# Mutating a minibinder against S-adenosylmethionine decarboxylase

The target was the S-adenosylmethionine decarboxylase proenzyme from Chloroflexota.

Target sequence: MNQLEPLGILILKSLGTQILLDLENCNSDILDDIDLIKTILKEAASLSGATIIGETFHKFQPVGVTGVVSIAESHICIHTWPEYSYASVDIFSCGDDFNLETASQIIGERLESTDSFSRVIERGLRDGQSNEDSNK

Starting minibinder sequence: DNHNFKSMEEALKWMFQQQINIKEDYIEYAKENGASKKKVAIAEFAAEDFKEFAEFEIEETRERERQ

Predicted complex (target, then binder):
């Protein structure tokens, strides 16, 4: 804010944006393939402008994958339900470097979803005053 | 390593704790390498948001498995 506040104009914005993405009619074989799910999320993050700092993925029995890709100011989390051809995806970013819409599109396309729903939630709204050193 | 968790709840607790640790390590790295107070605060907010997300996910899983 301090370096980017042109001409004294005060700007209200959220600290972060969250997308909750429900992907229906996915390819169930892809949803149960932990290595492919890992590849898809990492590609979505990278192609959307993010640098990955960590990842954790786990394959459940009898089916299903859960994974998280961490980015410094962001994350992507997925839960797959191959028995329902469904995946839930949570994408969160506090920075300007990560394009949430691009990441959502890539994930939906690579899971071969044909029906999706998303909700956008703004987190950490600021009151609009420049706060130079009272951030504590 | 490959873990044989007894439940989905246990797996999620472990997985989300790994990600919490990664984010906390990154925050300390950023502080030590001269990141601005604003950049650190944003990363700290993201880490806290992830903890809240993780708690919600674990609770939903616990309730599903109790049924």
């Amino acid at each position: 804010m301090n370096q980017l506040e042109p001409l004294g104009i005060l700007i209200l914005k959220s600290l972060g944006t969250q997308i909750l993405l429900d992907l229906e009619n996915c390819n169930s074989d892809i949803l149960d393939d932990i290595d492919l799910i890992k590849t898809i999320l990492k590609e979505a993050a990278s192609l959307s402008g993010a640098t990955i700092i960590g990842e954790t993925f786990h394959k459940f029995q009898p089916v299903g994958v859960t994974g998280v890709v961490s980015i410094a100011e962001s994350h992507i989390c997925i839960h797959t339900w191959p028995e329902y051809s469904y995946a839930s995806v949570d994408i969160f970013s506090c920075g300007d470097d990560f394009n949430l819409e691009t990441a959502s599109q890539i994930i939906g396309e690579r899971l071969e979803s044909t029906d999706s729903f998303s909700r956008v939630i703004e987190r950490g709204l600021r009151d609009g005053q420049s706060n130079e050193d009272s951030n504590k | 390593d490959n873990h044989n968790f007894k439940s989905m709840e246990e797996a999620l607790k472990w997985m989300f704790q790994q990600q919490i640790n990664i984010k906390e390590d990154y925050i300390e790295y950023a502080k030590e390498n001269g990141a601005s107070k604003k950049k650190v605060a944003i990363a700290e907010f993201a880490a806290e948001d992830f903890k809240e997300f993780a708690e919600f996910e674990i609770e939903e899983t616990r309730e599903r498995e109790r049924q």

Every structure and binding effect described here was predicted by computer, and none was measured.

1. The first variant combined L12I, K38V and K39R. Leu12, in the binder's first helix, had packed against the target's Thr66 and His79. In its second helix, Lys38 had no steady partner and Lys39 only grazed the target's Glu73. The predicted effect was negative, so the starting design remained the parent sequence. The model could not place the variant with confidence. Isoleucine branches closer to the backbone than leucine and may have fitted less well, though either lysine mutation could have contributed.

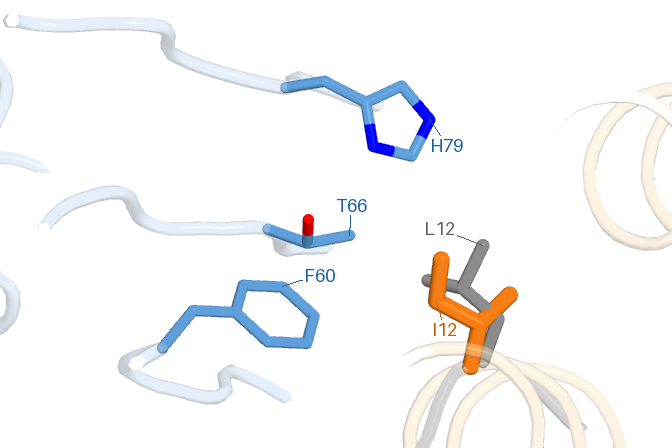
L12I, with the old side chain in gray, the new one in orange, and the target's Phe60, Thr66 and His79 in blue. Here and below, any dashes link polar atoms that lie close in one sampled model; the text goes by what most predictions agree on, which may be fewer bonds.

2. A11M and F53Y enlarged one residue on each helix. Ala11 had rested on the target's Phe60, and Phe53 on its Cys77 and Asp90. By the model, this variant was less likely to bind, and it was dropped. No reliable complex emerged. Methionine may have been too long for the space, or the tyrosine hydroxyl may have been buried without a good partner.

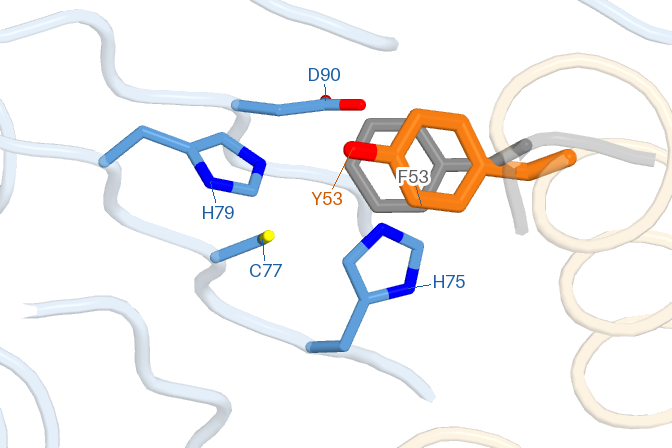
F53Y beside the target's His75, Cys77, His79 and Asp90.

3. A46P and F50H both fell in the second helix, where Ala46 had touched the target's Glu73 and Phe50 had lain against its Val68 and His75. The predicted effect was strongly negative, and the binder's position became uncertain. Both mutations were plausible culprits: proline interrupts a helix's backbone hydrogen bonds, and histidine offers a more polar ring to a hydrophobic neighbor such as valine.

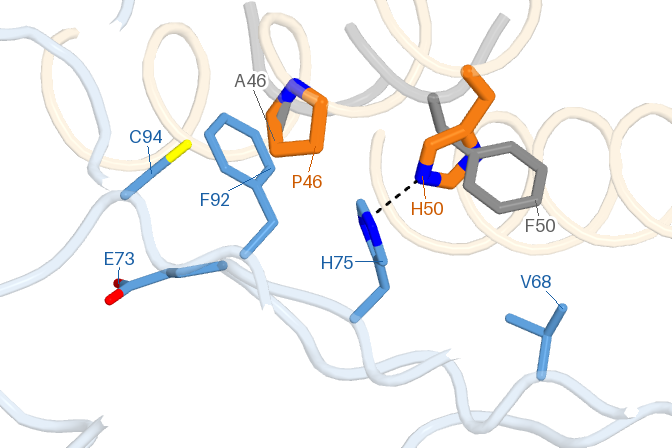
A46P and F50H among the target's Val68, Glu73, His75, Phe92 and Cys94.

4. I22V was paired with E57P. Ile22, in the first helix, had covered the target's Ile53 and Gly54, while Glu57, in the second, had leaned on the target's His79 and hydrogen-bonded to it. The model rated this variant far less likely to bind and gave it no dependable placement. Proline could not keep that side-chain hydrogen bond and probably distorted the helix, while the shorter valine may have loosened the packing.

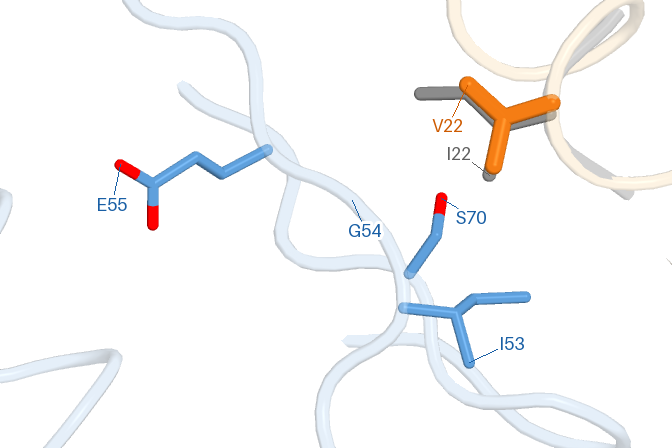
I22V next to the target's Ile53, Gly54, Glu55 and Ser70.

5. F45L and E57L put two leucines into the second helix. Phe45 had nestled among the target's Leu15, Phe92, Cys94, Arg123 and Gly124, and Glu57 had hydrogen-bonded to its His79. Together the mutations had a negative predicted effect. The new contacts could not be read with confidence, but leucine might have underfilled the space of the broad phenyl ring, and at position 57 its side chain had no way to make a hydrogen bond.

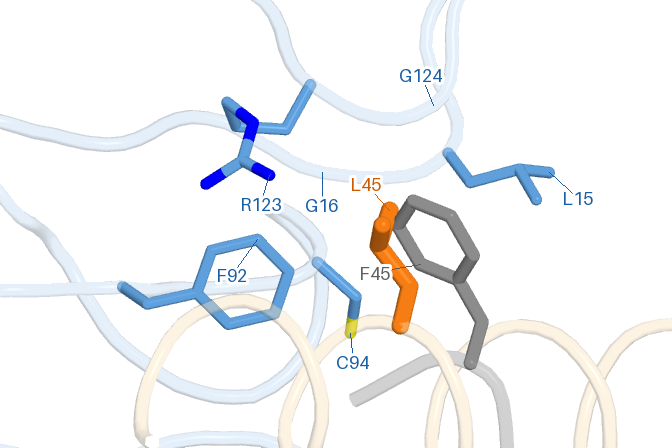
F45L surrounded by the target's Leu15, Phe92, Cys94, Arg123 and Gly124.

6. L12Q and A41Q introduced two glutamines. Leu12 had sat against the target's Thr66 and His79, whereas Ala41, in the second helix, had made no lasting contact. Binding became less likely, by the model, and no trustworthy arrangement was found. Since only Leu12 had been in the interface, a polar amide in place of its hydrocarbon was the likelier cause, although the two mutations were not separated.

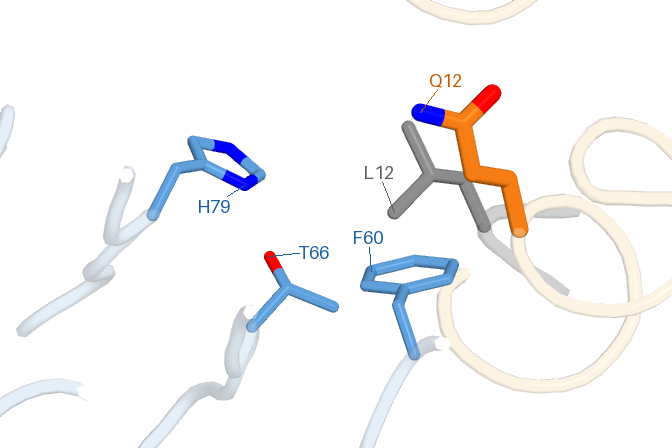
L12Q near the target's Phe60, Thr66 and His79.

7. L12Q appeared again, now with F5M and E57H. Phe5, in the loop before the first helix, had packed against the target's His58. Leu12 had met the target's Thr66 and shared its His79 with Glu57. The predicted effect was large and negative, leaving the complex poorly defined. Altering both of those His79 partners while removing the loop's aromatic ring may have weakened this whole end of the interface.

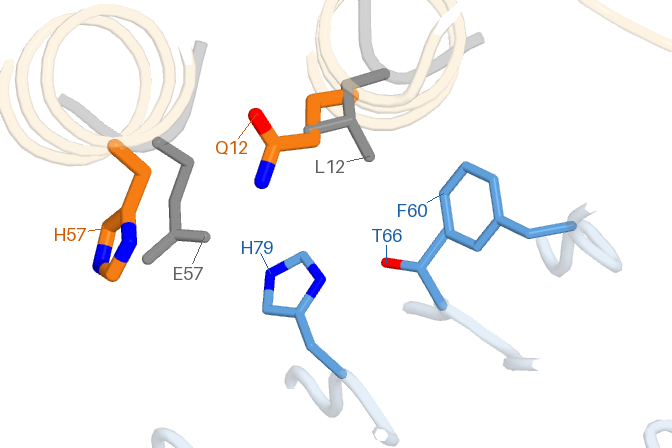
L12Q and E57H with the target's Phe60, Thr66 and His79.

8. M15Y came with K39H. Met15, in the first helix, had stretched across the target's strand residues Thr56, Phe57, His58 and Thr66, and Lys39 had just brushed its Glu73. This variant was much less likely to bind, by the model, and the parent sequence stayed unchanged. There was no convincing complex to inspect, but a bulky, rigid tyrosine may have been unable to lie where the flexible methionine had.

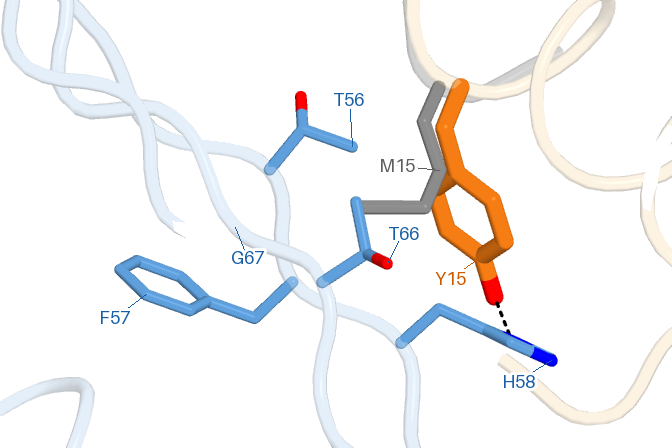
M15Y against the target's Thr56, Phe57, His58 and Thr66.

9. Q19E and A47L changed one position in each helix. Gln19 had touched the target's Glu55 and Val68 and hydrogen-bonded to its Thr56 and Ser70, while Ala47 had no regular contact. The predicted effect was positive, and both mutations entered the parent sequence. Glu19 packed against the target's Val68 and Ser70, keeping only the Ser70 hydrogen bond, and Leu47 still had no steady partner. The binder's Gln18 picked up the target's Thr56, while Phe50 lost touch with the target's Val68. A carboxylate may have suited the serine hydroxyl, or leucine may have steadied the binder's fold; the contacts did not settle the matter.

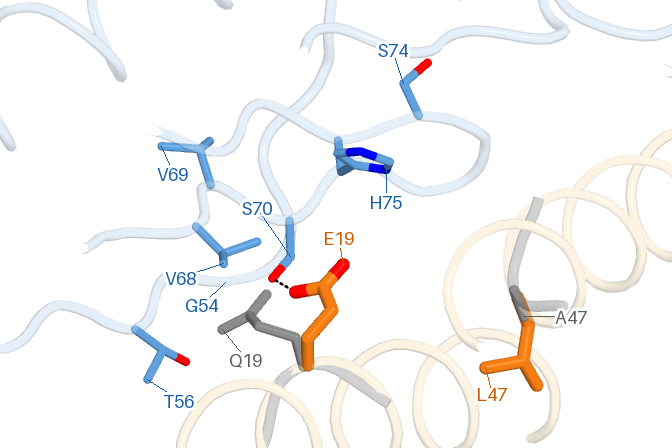
Q19E and A47L with target residues including Thr56, Val68, Ser70 and His75.

10. A43M and R64Y lay far apart on the second helix. Ala43 had scarcely reached the target's Ala72, and Arg64 had no steady contact in this parent sequence. The model found the variant more likely to bind, so both were carried forward. Met43 packed against Ala72 in a target loop, the binder's Glu57 gained packing against the target's His79, and Tyr64 found no lasting partner. Methionine's reach may have filled a gap, but its contribution was not isolated.

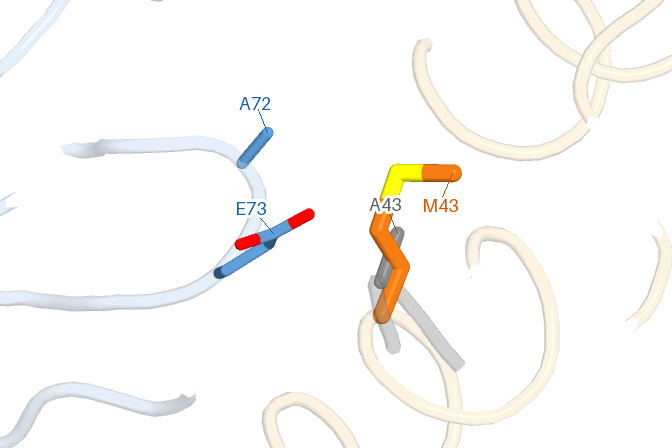
A43M beside the target's Ala72 and Glu73.

11. I22T and K23R altered neighbors in the first helix. Ile22 had rested on the target's Ile53 and Gly54, and Lys23 had hydrogen-bonded to the backbone of its Ile71 and Ser74. The predicted effect was sharply negative. Thr22 kept Ile53 but lost Gly54, Arg23 reached the same backbone partners, and the binder's Ala11 gained the target's His58. Such modest shifts did not explain so large a drop. Threonine may have been too polar beside Ile53, or arginine's broad tip may have fitted less well than lysine's compact one.

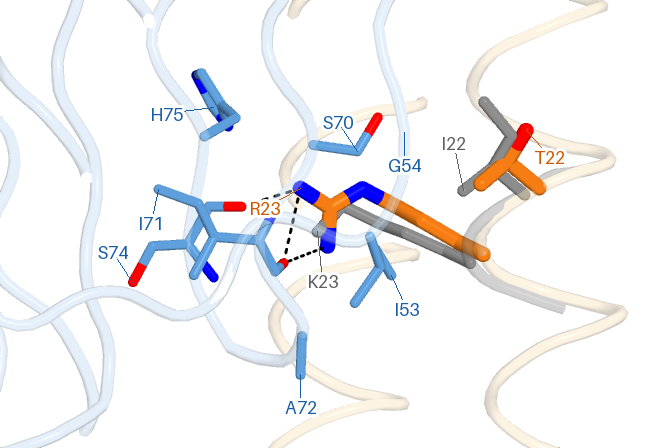
I22T and K23R with target residues including Ile53, Gly54, Ile71 and Ser74.

12. I42F, E52R and E57F all sat in the second helix. Ile42 had contacted the target's Glu73 and Cys94, Glu52 had formed a salt bridge with its Arg123, and Glu57 had hydrogen-bonded to its His79. By the model, the trio made binding less likely. Both phenylalanines kept their predecessors' packing partners, but the hydrogen bond disappeared and Arg52 put a positive charge close to Arg123. Contacts also shifted around the binder's Met15, Phe16 and Ala46. Turning an attraction into a repulsion was a plausible cause, perhaps compounded by the lost hydrogen bond.

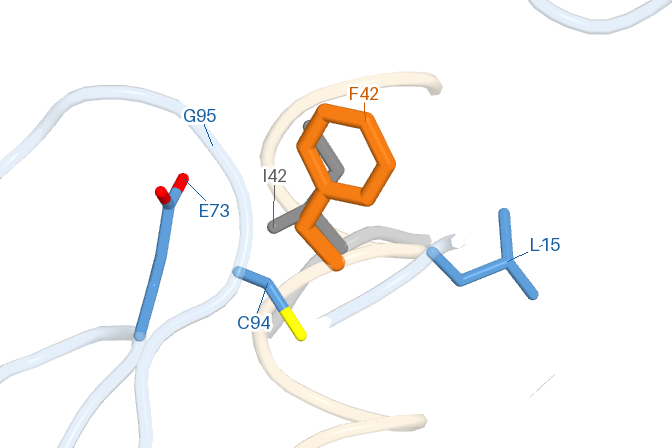
I42F near the target's Leu15, Glu73, Cys94 and Gly95.

13. M15I, Y26E and D49Q spanned both helices. Met15 had covered the target's Thr56, Phe57, His58 and Thr66, and Tyr26 its Ile53 and Ala72. Asp49 had touched the target's Phe92 and formed a salt bridge with its Arg123. The variant was more likely to bind, by the model, and became the parent sequence. Ile15 gave up only Phe57, and Glu26 retained Ile53. Gln49 kept Phe92 and traded the salt bridge for packing and a hydrogen bond with Arg123. The binder's Ile22 and Phe50 also reached the target's Ser70 and Val68, respectively. The helices may have seated more snugly, though no single mutation could take the credit.

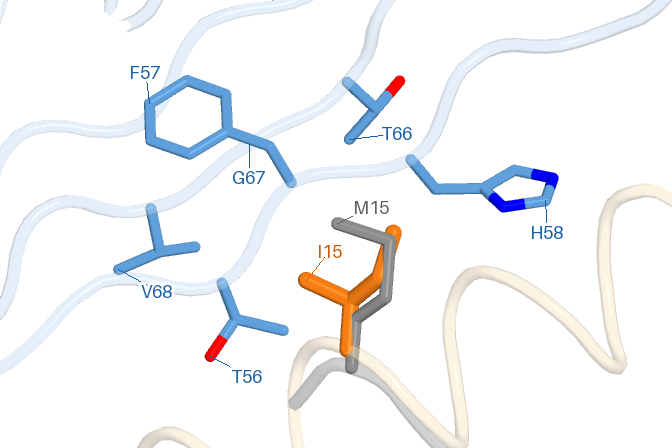
M15I over the target's Thr56, Phe57, His58, Thr66 and Val68.

14. F5L, I22V and F45H each made a side chain smaller. Phe5 had lain on the target's His58, Ile22 on its Ile53 and Ser70, and Phe45 in the patch around its Leu15, Phe92 and Cys94. The predicted effect was heavily negative, and the model no longer positioned the binder reliably. Histidine was probably a poor match for that largely hydrophobic patch, and the other two mutations may have thinned the packing further.

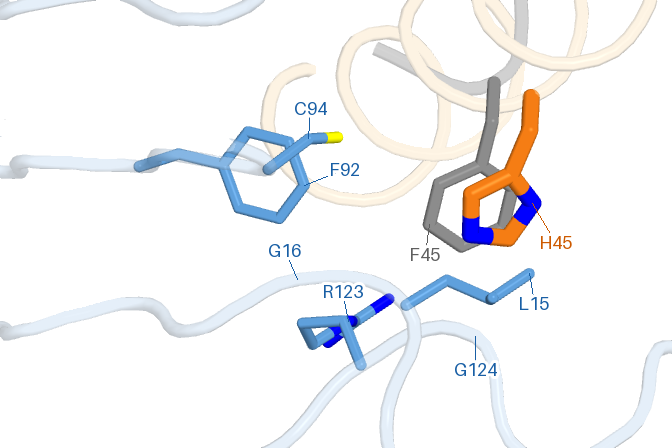
F45H among the target's Leu15, Phe92, Cys94, Arg123 and Gly124.

15. L12A shortened the residue facing the target's Thr66 and His79, while I15M restored methionine where Ile15 had touched its Thr56, His58 and Thr66. The model judged binding far less likely and produced no clear binding mode. Because methionine had been tolerated in earlier parent sequences, suspicion fell mainly on the gap that alanine would leave, although L12A was not tested alone.

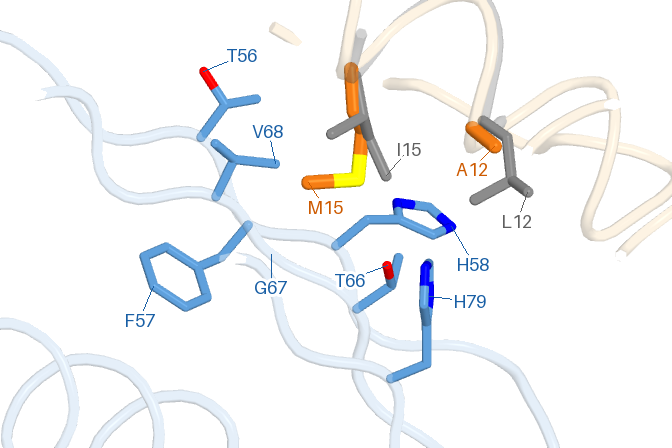
L12A and I15M with target residues including Thr56, His58, Thr66 and His79.

16. Here L12A was joined by I15R and K23R. Leu12 and Ile15 had both packed around the target's Thr66, and Lys23 had bonded to the backbone of its Ile71 and Ser74. A strongly negative predicted effect followed, with the geometry too uncertain to assign contacts. Beyond the loss of leucine's bulk, Arg15 may have forced a long, charged side chain into a place better suited to a nonpolar one.

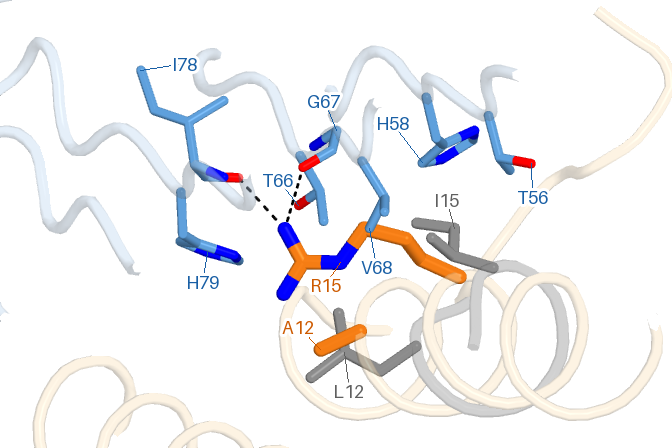
L12A and I15R beside the target's Thr56, His58, Thr66, Val68 and His79.

17. E19D and I22L were conservative mutations in the first helix. Glu19 had touched the target's Val68 and Ser70, hydrogen-bonding to the serine, and Ile22 had met its Ile53 and Ser70. The predicted effect was roughly neutral, and the parent sequence was kept. Asp19 preserved the Val68 contact and the hydrogen bond, Leu22 lay on the target's Ile53 and Gly54, and Ile15 gained the target's Val68. Keeping an acid at 19 and an equally large hydrophobic residue at 22 apparently sufficed, unless opposing effects cancelled.

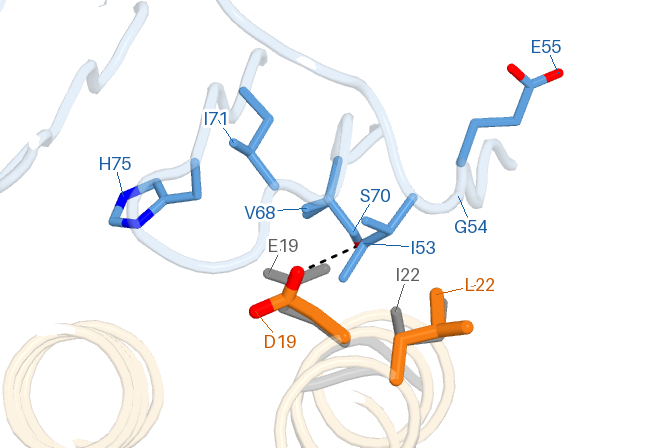
E19D and I22L near the target's Ile53, Gly54, Val68 and Ser70.

18. A11S and F50Y each added a hydroxyl group. Ala11 had sat against the target's Phe60, and Phe50 against its Val68 and His75. By the model, these small additions left the variant much less likely to bind. It could not be confidently placed, but both hydroxyls would have faced partly nonpolar surfaces, where shedding water without gaining a hydrogen bond may have been costly.

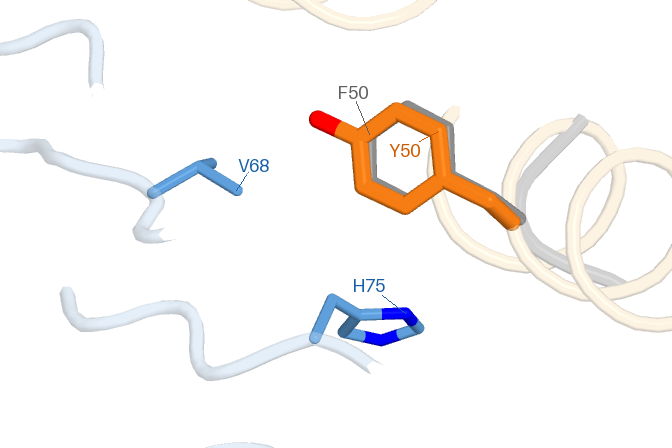
F50Y next to the target's Val68 and His75.

19. F45E was combined with F50Y. Phe45 had occupied the patch formed by the target's Leu15, Phe92, Cys94, Arg123 and Gly124, and Phe50 had covered its Val68 and His75. The predicted effect was very negative, with no credible complex, and neither mutation was kept. Despite the nearby arginine, glutamate probably could not replace an aromatic ring among hydrophobic neighbors, and the tyrosine may again have carried its own penalty.

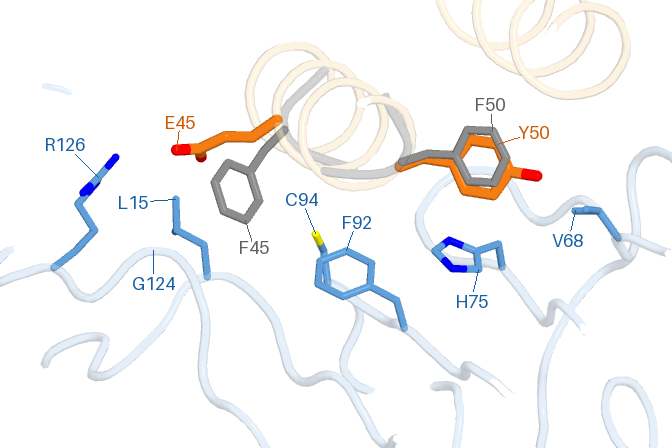
F45E and F50Y, laid onto the parent sequence's pose, with target residues including Leu15, Val68, His75 and Phe92.

The best design overall was variant 13, which carried M15I, Q19E, Y26E, A43M, A47L, D49Q and R64Y. By the model, it was far more likely to bind than the starting design, and its interface was predicted with confidence.

Final sequence: DNHNFKSMEEALKWIFQQEINIKEDEIEYAKENGASKKKVAIMEFALEQFKEFAEFEIEETREYERQ

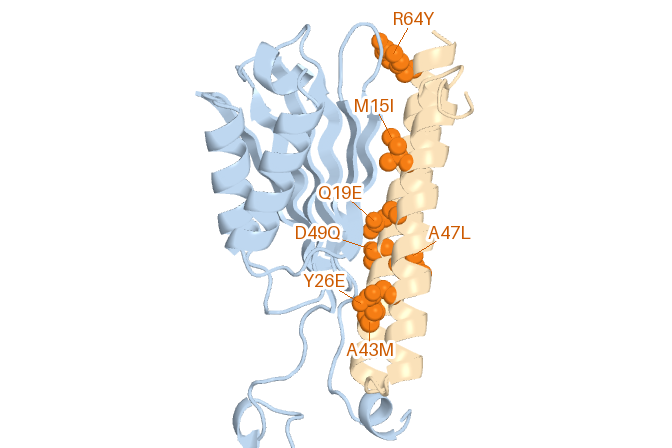
The final complex, with the target in pale blue, the binder in pale orange, and side chains that differ from the start as orange spheres.

For this target, the predictions favored two helices laying nonpolar side chains across its strands. On the first helix, that meant a small Ala11 against the target's Phe60, Leu12 against its Thr66 and His79, isoleucine or methionine at 15 over its Thr56, and isoleucine or leucine at 22 beside its Ile53. On the second, it meant phenylalanines at 45, 50 and 53, facing the target's Phe92, Val68 and Cys77, respectively. The binder's Phe5, Met8, Trp14, Phe16 and Ile42 extended this surface.

Around that core, the predictions favored well-matched polar groups: an acid at 19 for the target's Ser70, Lys23 for the backbone of its Ile71 and Ser74, Gln49 and Glu52 for its Arg123, and Glu57 for its His79. In the final model, the binder's Lys39 also formed a salt bridge with the target's Glu73.

Because mutations always came in groups, each preference remained an inference. With that caution, the predictions argued against prolines within the helices, smaller or more polar residues at binder positions 12, 22 and 45, tyrosine or arginine at 15, added hydroxyls at 50 and 53, and a positive charge facing the target's Arg123.